A tyrosine on a helix of the putative bacterial HTH-type transcriptional regulator YtcD was the landmark of the site addressed by an 82-residue minibinder. Every structure here was computed, and every verdict on binding came from a predicted interface score, not a measurement.

Target sequence: MKTKSEITEEMGCNGQPEECLAALLPVRDALEVLSGRWKLPILIALSNRPKRFKEISKDINGITDKMLSKELKDLEINKLVTRTVYDTFPPTVEYARTEHSHTLYNVIGALNEWGTLHRKEIIGH

Starting binder: SPAEARRKRERLLEAAARIRKRAKSAKAREFLSEIEEEMRLTERDGVDNAAYQTAYIGMKLEEYRGLRKDPDIQEFLRVVAQ

Backbone model:
Amino acid sequence: MKTKSEITEEMGCNGQPEECLAALLPVRDALEVLSGRWKLPILIALSNRPKRFKEISKDINGITDKMLSKELKDLEINKLVTRTVYDTFPPTVEYARTEHSHTLYNVIGALNEWGTLHRKEIIGH
Amino acid sequence: SPAEARRKRERLLEAAARIRKRAKSAKAREFLSEIEEEMRLTERDGVDNAAYQTAYIGMKLEEYRGLRKDPDIQEFLRVVAQ
């Protein structure tokens, strides 16, 4: 088990354990933001254009409307999706990926690389 | 490496465009068009990540039931596997 001093040095902290532990919190924040099985598929479904709720629901096999509504709210709170209400009759509501969501591309790539390695370990191919 | 990702993106763009122009299925053409658009966006944004390219294609394909069996899509997926 690594000491606090060894962890601080490996993380590039200045020997201040409380600040070093706080440096680990961004990883925890990222995991909380991307939690669940639906957030990445939703972002992929919005990749090329804004879509209405039912369009997204149809793109993602197996998601319920209740779950999609919850996930879209979470993504909006985290500035990964925007929700726009157009003043038409009846009102039109569209969801779109934000520019901030583009910062996730390298994260998704890393998850795919690790998932591939991990799958080979578990399945053997 | 970023250089490998740029080369793969070039191959993906060429193959997607070529196969889309002759594909008979509207769903196959739509899928390939979405791949082209995303690859161009990653180029504009300077995102040179081959693992992302593969992940995007795999996740996007899941939106299209039965498309994996389409011969044109199978040809495209062989390029992805390179």

That tyrosine, Y105, shared its helix with target H102, N106 and I108, facing the binder's second helix, the following loop and the start of the third helix. The rest of the third helix ran across target I44 and A45, a nonpolar patch bordered by S47, N48 and D59. Each mutation was made in the template, meaning the best binder so far.

Trial 1, Y52D, replaced a third-helix tyrosine that rested against target Y105 and I108. The variant was inferior by the score and could not be placed reliably on the target. A short, charged aspartate was probably a poor substitute for a ring covering nonpolar surface.

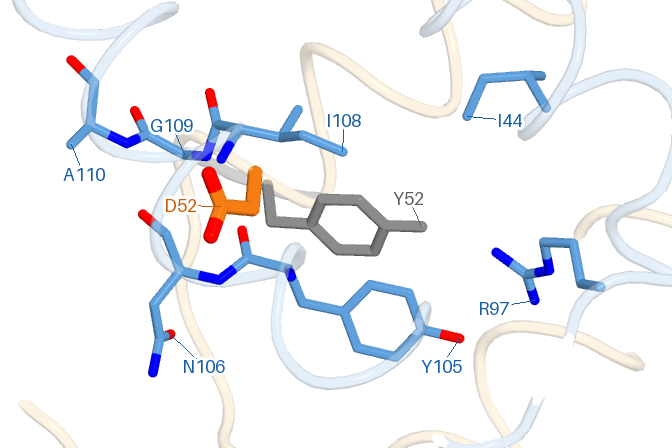
Y52D laid onto the earlier design's pose, with the old side chain gray, the new one orange and target residues, including Y105 and I108, blue. In every panel, a dashed line is a polar contact in that particular model; the text counts only contacts that most of the models share.

In trial 2, L41V shortened a second-helix leucine that only grazed target S47. The mutation was predicted to be tolerated, about level with the template, which was kept. Valine brushed target Y105 instead, apparently trading one marginal contact for another.

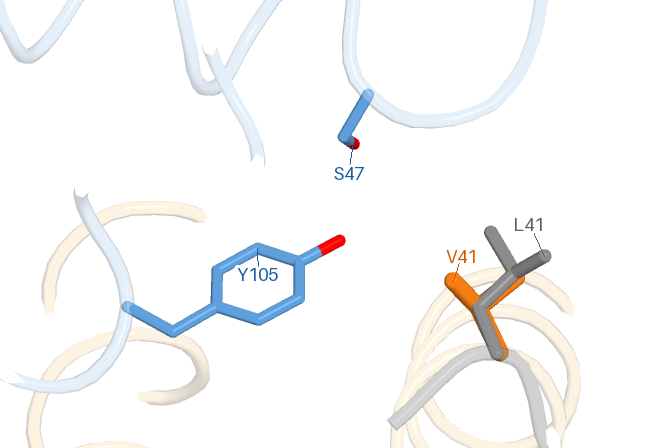
L41V with target S47 and Y105.

Trial 3 tested E63L in the third helix. The glutamate hydrogen-bonded to the backbone of target A45 and lay against both A45 and the similarly charged D59. This variant was far superior by the score and became the template. Leucine settled against target I44 and A45, so relief of charge repulsion and better nonpolar packing probably outweighed the lost hydrogen bond.

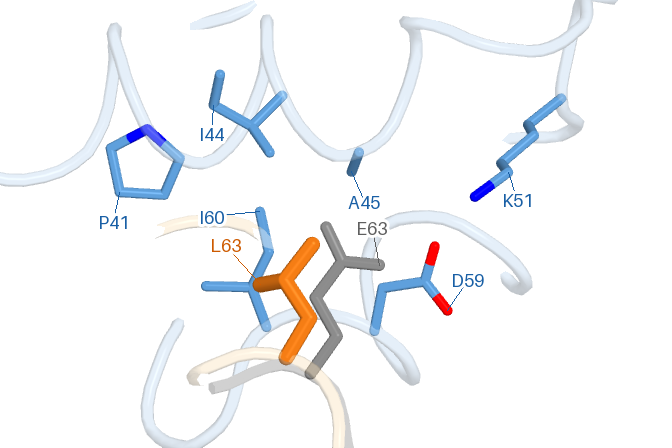
E63L with target I44, A45 and D59.

Trial 4, N49Q, lengthened a loop asparagine that hydrogen-bonded to target N106. It was predicted to be severely damaging. Glutamine found no lasting partner, and N106 bonded instead to the backbone of binder G46 and D48. Binder D48 came near the like charge of target E113, while binder L41 and D45 lost touch with target H102. One extra methylene seemed enough to reseat the loop.

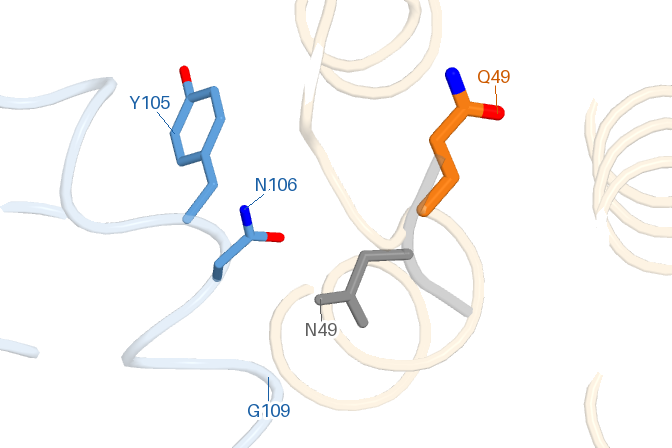
N49Q with target Y105, N106 and G109.

In the same loop, V47 leaned on target Y105, and trial 5 enlarged it with V47L. The result was inferior by the score, although leucine reached target H102 as well as Y105, and binder E38 gained a hydrogen bond to Y105. The contacts did not explain the decline.

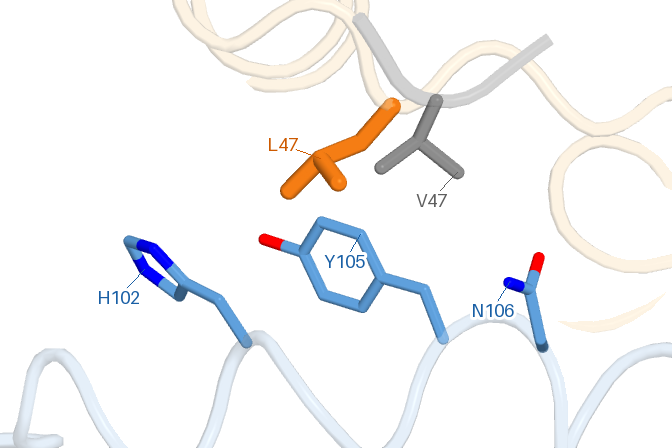
V47L with target H102, Y105 and N106.

Trial 6, Y52P, returned to the tyrosine lying on target Y105 and I108. The variant was far inferior by the score, with no dependable bound arrangement. Proline removed both the aromatic ring and a backbone amide hydrogen, so it may have disturbed the helix as well as the packing.

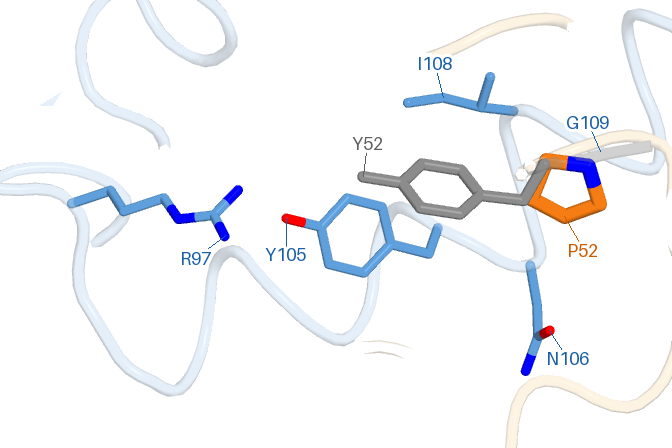
Y52P with target Y105, I108 and their neighbors.

Trial 7 made E37L in the second helix, where glutamate hydrogen-bonded to target N48. The prediction was that this was damaging. Leucine still touched N48 but could not hydrogen-bond to it, and binder L41 lost contact with target H102. The target's loop amide seemed to prefer a polar partner.

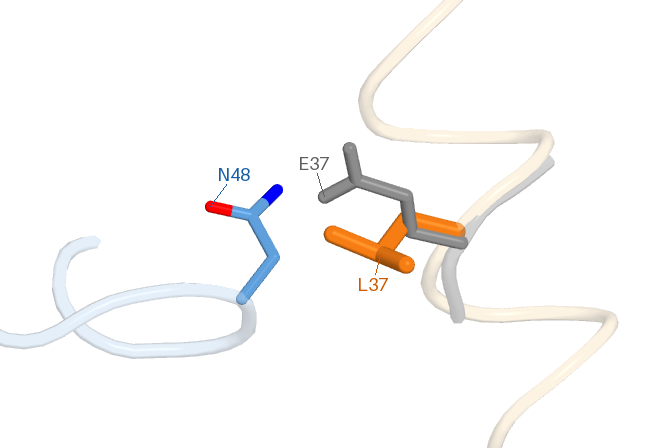
E37L with target N48.

Trial 8, Y52M, offered target Y105 and I108 a flexible nonpolar chain in place of the ring they had touched. It was predicted to be highly damaging, and the binder's placement became uncertain. Hydrophobicity alone was apparently insufficient, which suggested a need for a flat, rigid side chain.

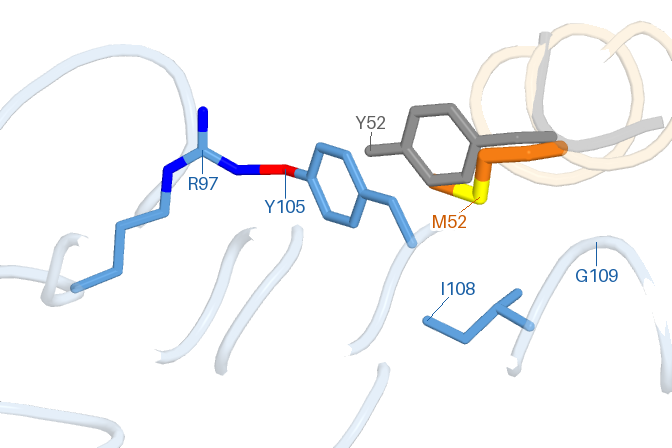
Y52M with target R97, Y105, I108 and G109.

In trial 9, A55Y put a large ring where a third-helix alanine met target N112. The variant was inferior by the score. Tyrosine contacted target L40, I44 and I108 instead, while binder E38, Y56 and M59 gained contacts with target Y105, N48 and P41, respectively. These gains left the outcome unexplained, though the added bulk may have strained the fit.

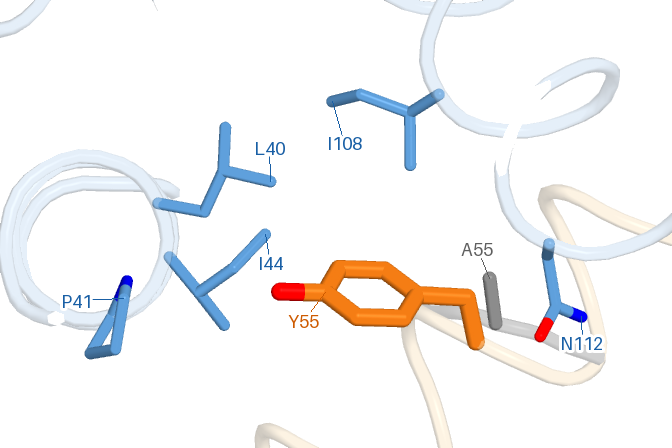
A55Y with target L40, I44, I108 and N112.

Trial 10, Y52F, removed only the hydroxyl from the ring on target Y105 and I108. This was predicted to be advantageous, and it joined E63L in the template. Phenylalanine kept both contacts, binder E38 gained a hydrogen bond to Y105, and binder K60 no longer sat near the like charge of target K51. Unlike aspartate, proline or methionine, it preserved the aromatic ring, which probably sat more comfortably without a polar tip.

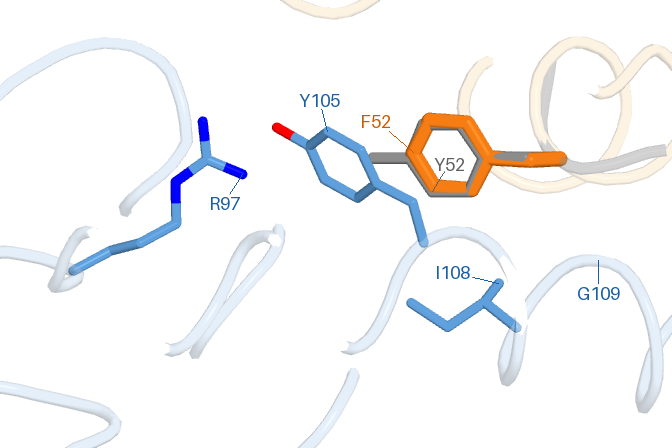
Y52F with target R97, Y105, I108 and G109.

Trial 11 introduced K60M in the third helix. The lysine lay along target I44 and hydrogen-bonded to its backbone, as well as to target S47 and N48. By the score the variant was far inferior, and no trustworthy complex emerged. Methionine could mimic the lysine's hydrocarbon stem but not its amino group, suggesting that those hydrogen bonds helped to position the binder.

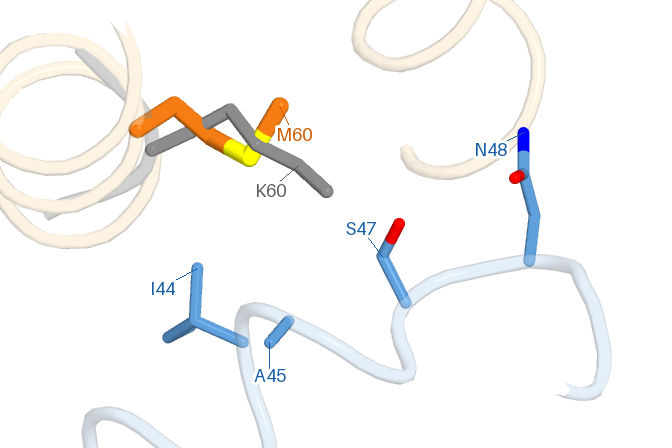
K60M with target I44, A45, S47 and N48.

Trial 12, V47M, revisited the loop valine beside target Y105. The mutation was predicted to be strongly damaging. Methionine still met Y105, but binder T42 lost its contact with that ring, and binder L41 parted from target H102. Together with V47L, this suggested that a compact, beta-branched residue fitted here better than a longer one.

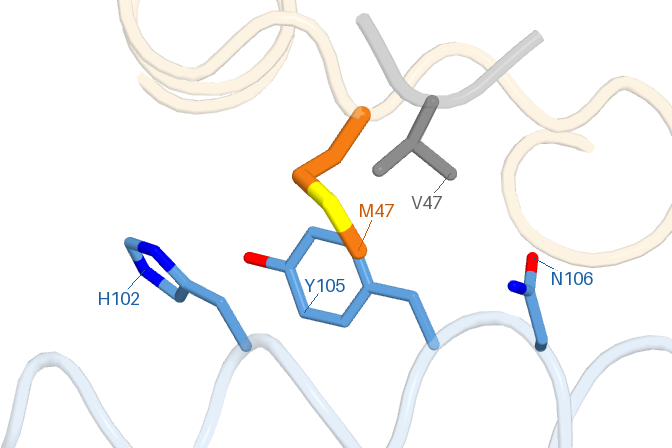
V47M with target H102, Y105 and N106.

Trial 13 placed D45L at the end of the second helix, where aspartate hydrogen-bonded to target H102 but sat near the negative E99. The variant was superior by the score, and the mutation was carried forward with Y52F/E63L. Leucine lay against H102, and binder R65 gained a hydrogen bond to target N61, although binder R44 lost a salt bridge to E99. As at position 63, exchanging repulsion for nonpolar contact was the likely benefit.

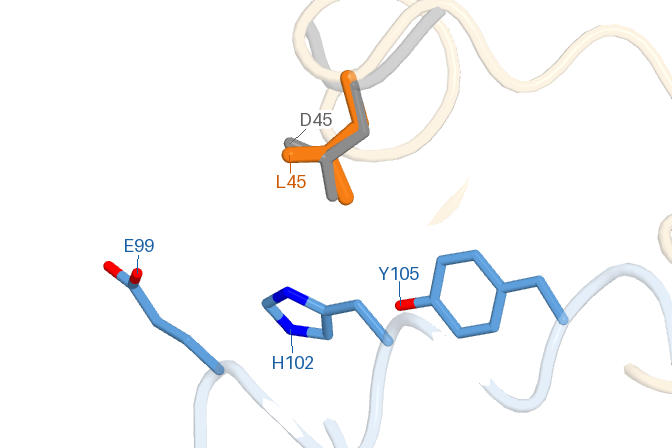
D45L with target E99, H102 and Y105.

In trial 14, M59V shortened a third-helix methionine that rested on target I44. The change was predicted to be damaging. Valine kept I44 and added target P41, so the contacts offered no clear cause. Its weaker preference for helices was one possibility.

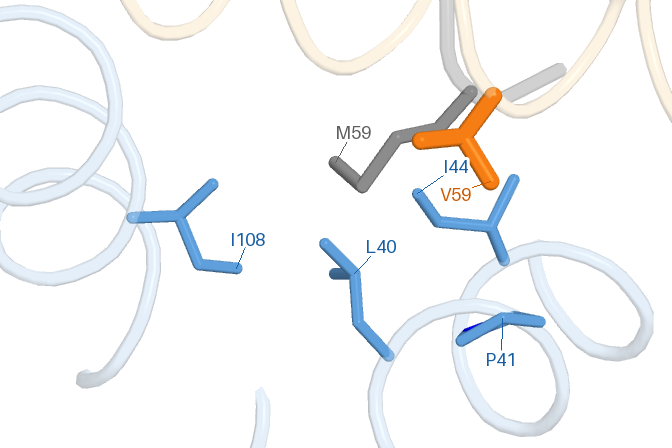
M59V with target L40, P41, I44 and I108.

Trial 15, F52Y, restored the hydroxyl to the ring against target Y105 and I108. The reversal was inferior by the score. Tyrosine held the same partners, but binder K60 again approached target K51, and binder L41 lost target H102. In agreement with trial 10, the hydroxyl seemed to shift the binder's seating unfavorably.

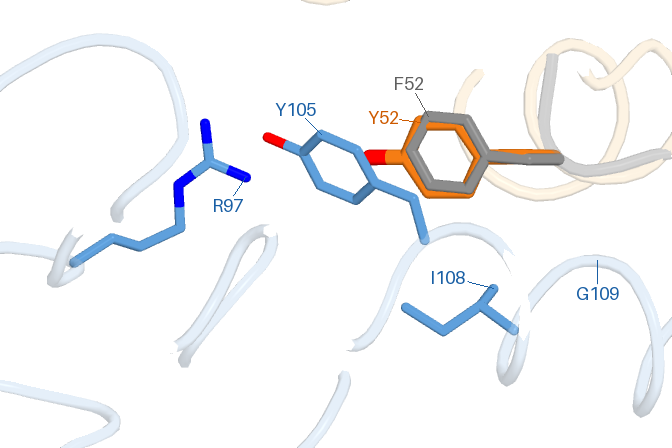
F52Y with target R97, Y105, I108 and G109.

Trial 16, Y56L, replaced a third-helix tyrosine that covered target I44 and S47 and hydrogen-bonded to S47. The variant was far inferior by the score. Leucine only skimmed I44, probably lacking the reach to span the patch and its polar rim. Ring and hydroxyl were removed together, so their contributions could not be separated.

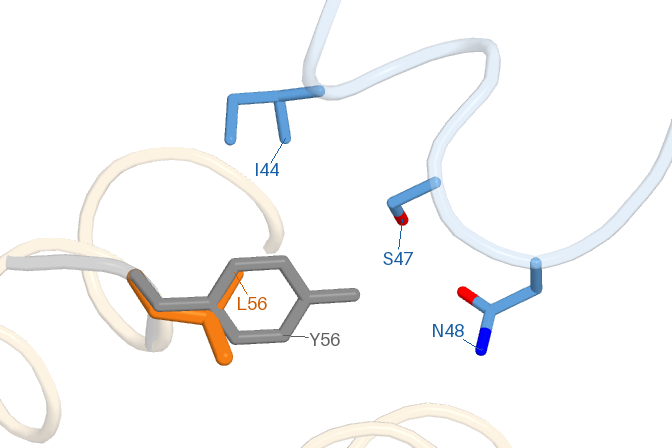
Y56L with target I44, S47 and N48.

Trial 17, L63A, trimmed the leucine lying on target I44 and A45. It was predicted to be severely damaging. Alanine made only glancing contact with target D59, while binder K60 drew near target K51 and binder L45 picked up target Y105. Since alanine was also uncharged, leucine's advantage over glutamate probably owed much to packing, beyond the removal of repulsion.

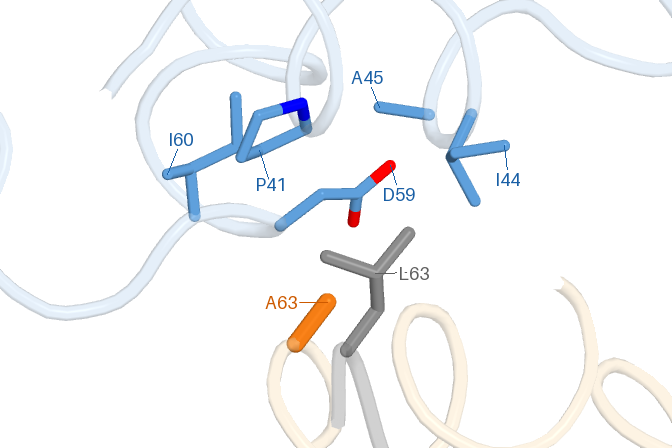
L63A with target I44, A45 and D59.

The best design overall carried D45L/Y52F/E63L. It was far superior to the start by the score, and its interface was predicted with confidence.

Final binder: SPAEARRKRERLLEAAARIRKRAKSAKAREFLSEIEEEMRLTERLGVDNAAFQTAYIGMKLELYRGLRKDPDIQEFLRVVAQ

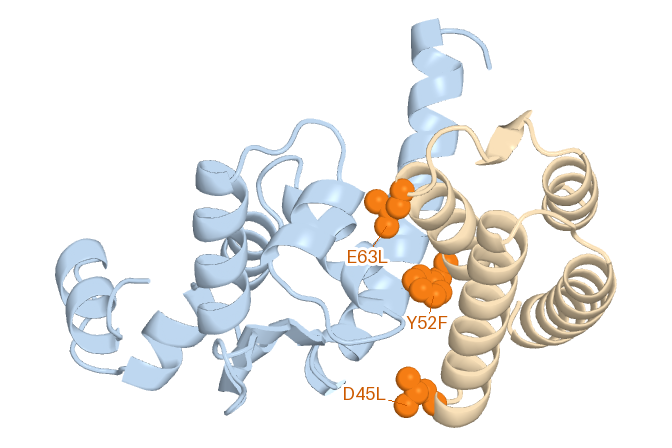
The final complex, with the target pale blue, the binder pale orange and the side chains of D45L/Y52F/E63L as orange spheres.

For this target, the predictions favored nonpolar cover on two patches, framed by well-placed hydrogen bonds. Around target H102, Y105 and I108, they preferred leucine at binder position 45, compact valine at 47 and an aromatic ring at 52, with phenylalanine ahead of tyrosine. Around target I44 and A45, they preferred tyrosine at 56, methionine at 59 and leucine at 63. The favored polar links ran from binder E37 to target N48, from binder N49 to target N106, and from binder K60 to target S47, N48 and the I44 backbone.

Binder position 41 tolerated valine, but the predictions disfavored acidic side chains beside target D59 or E99, longer residues at binder positions 47 and 49, a bulky ring at 55, smaller residues at 56, 59 and 63, and loss of the aromatic ring at 52. Nonpolar replacements for charged residues were favored where the original faced a like charge, at 45 and 63, and disfavored at 37 and 60, where they removed hydrogen bonds to the target's polar rim.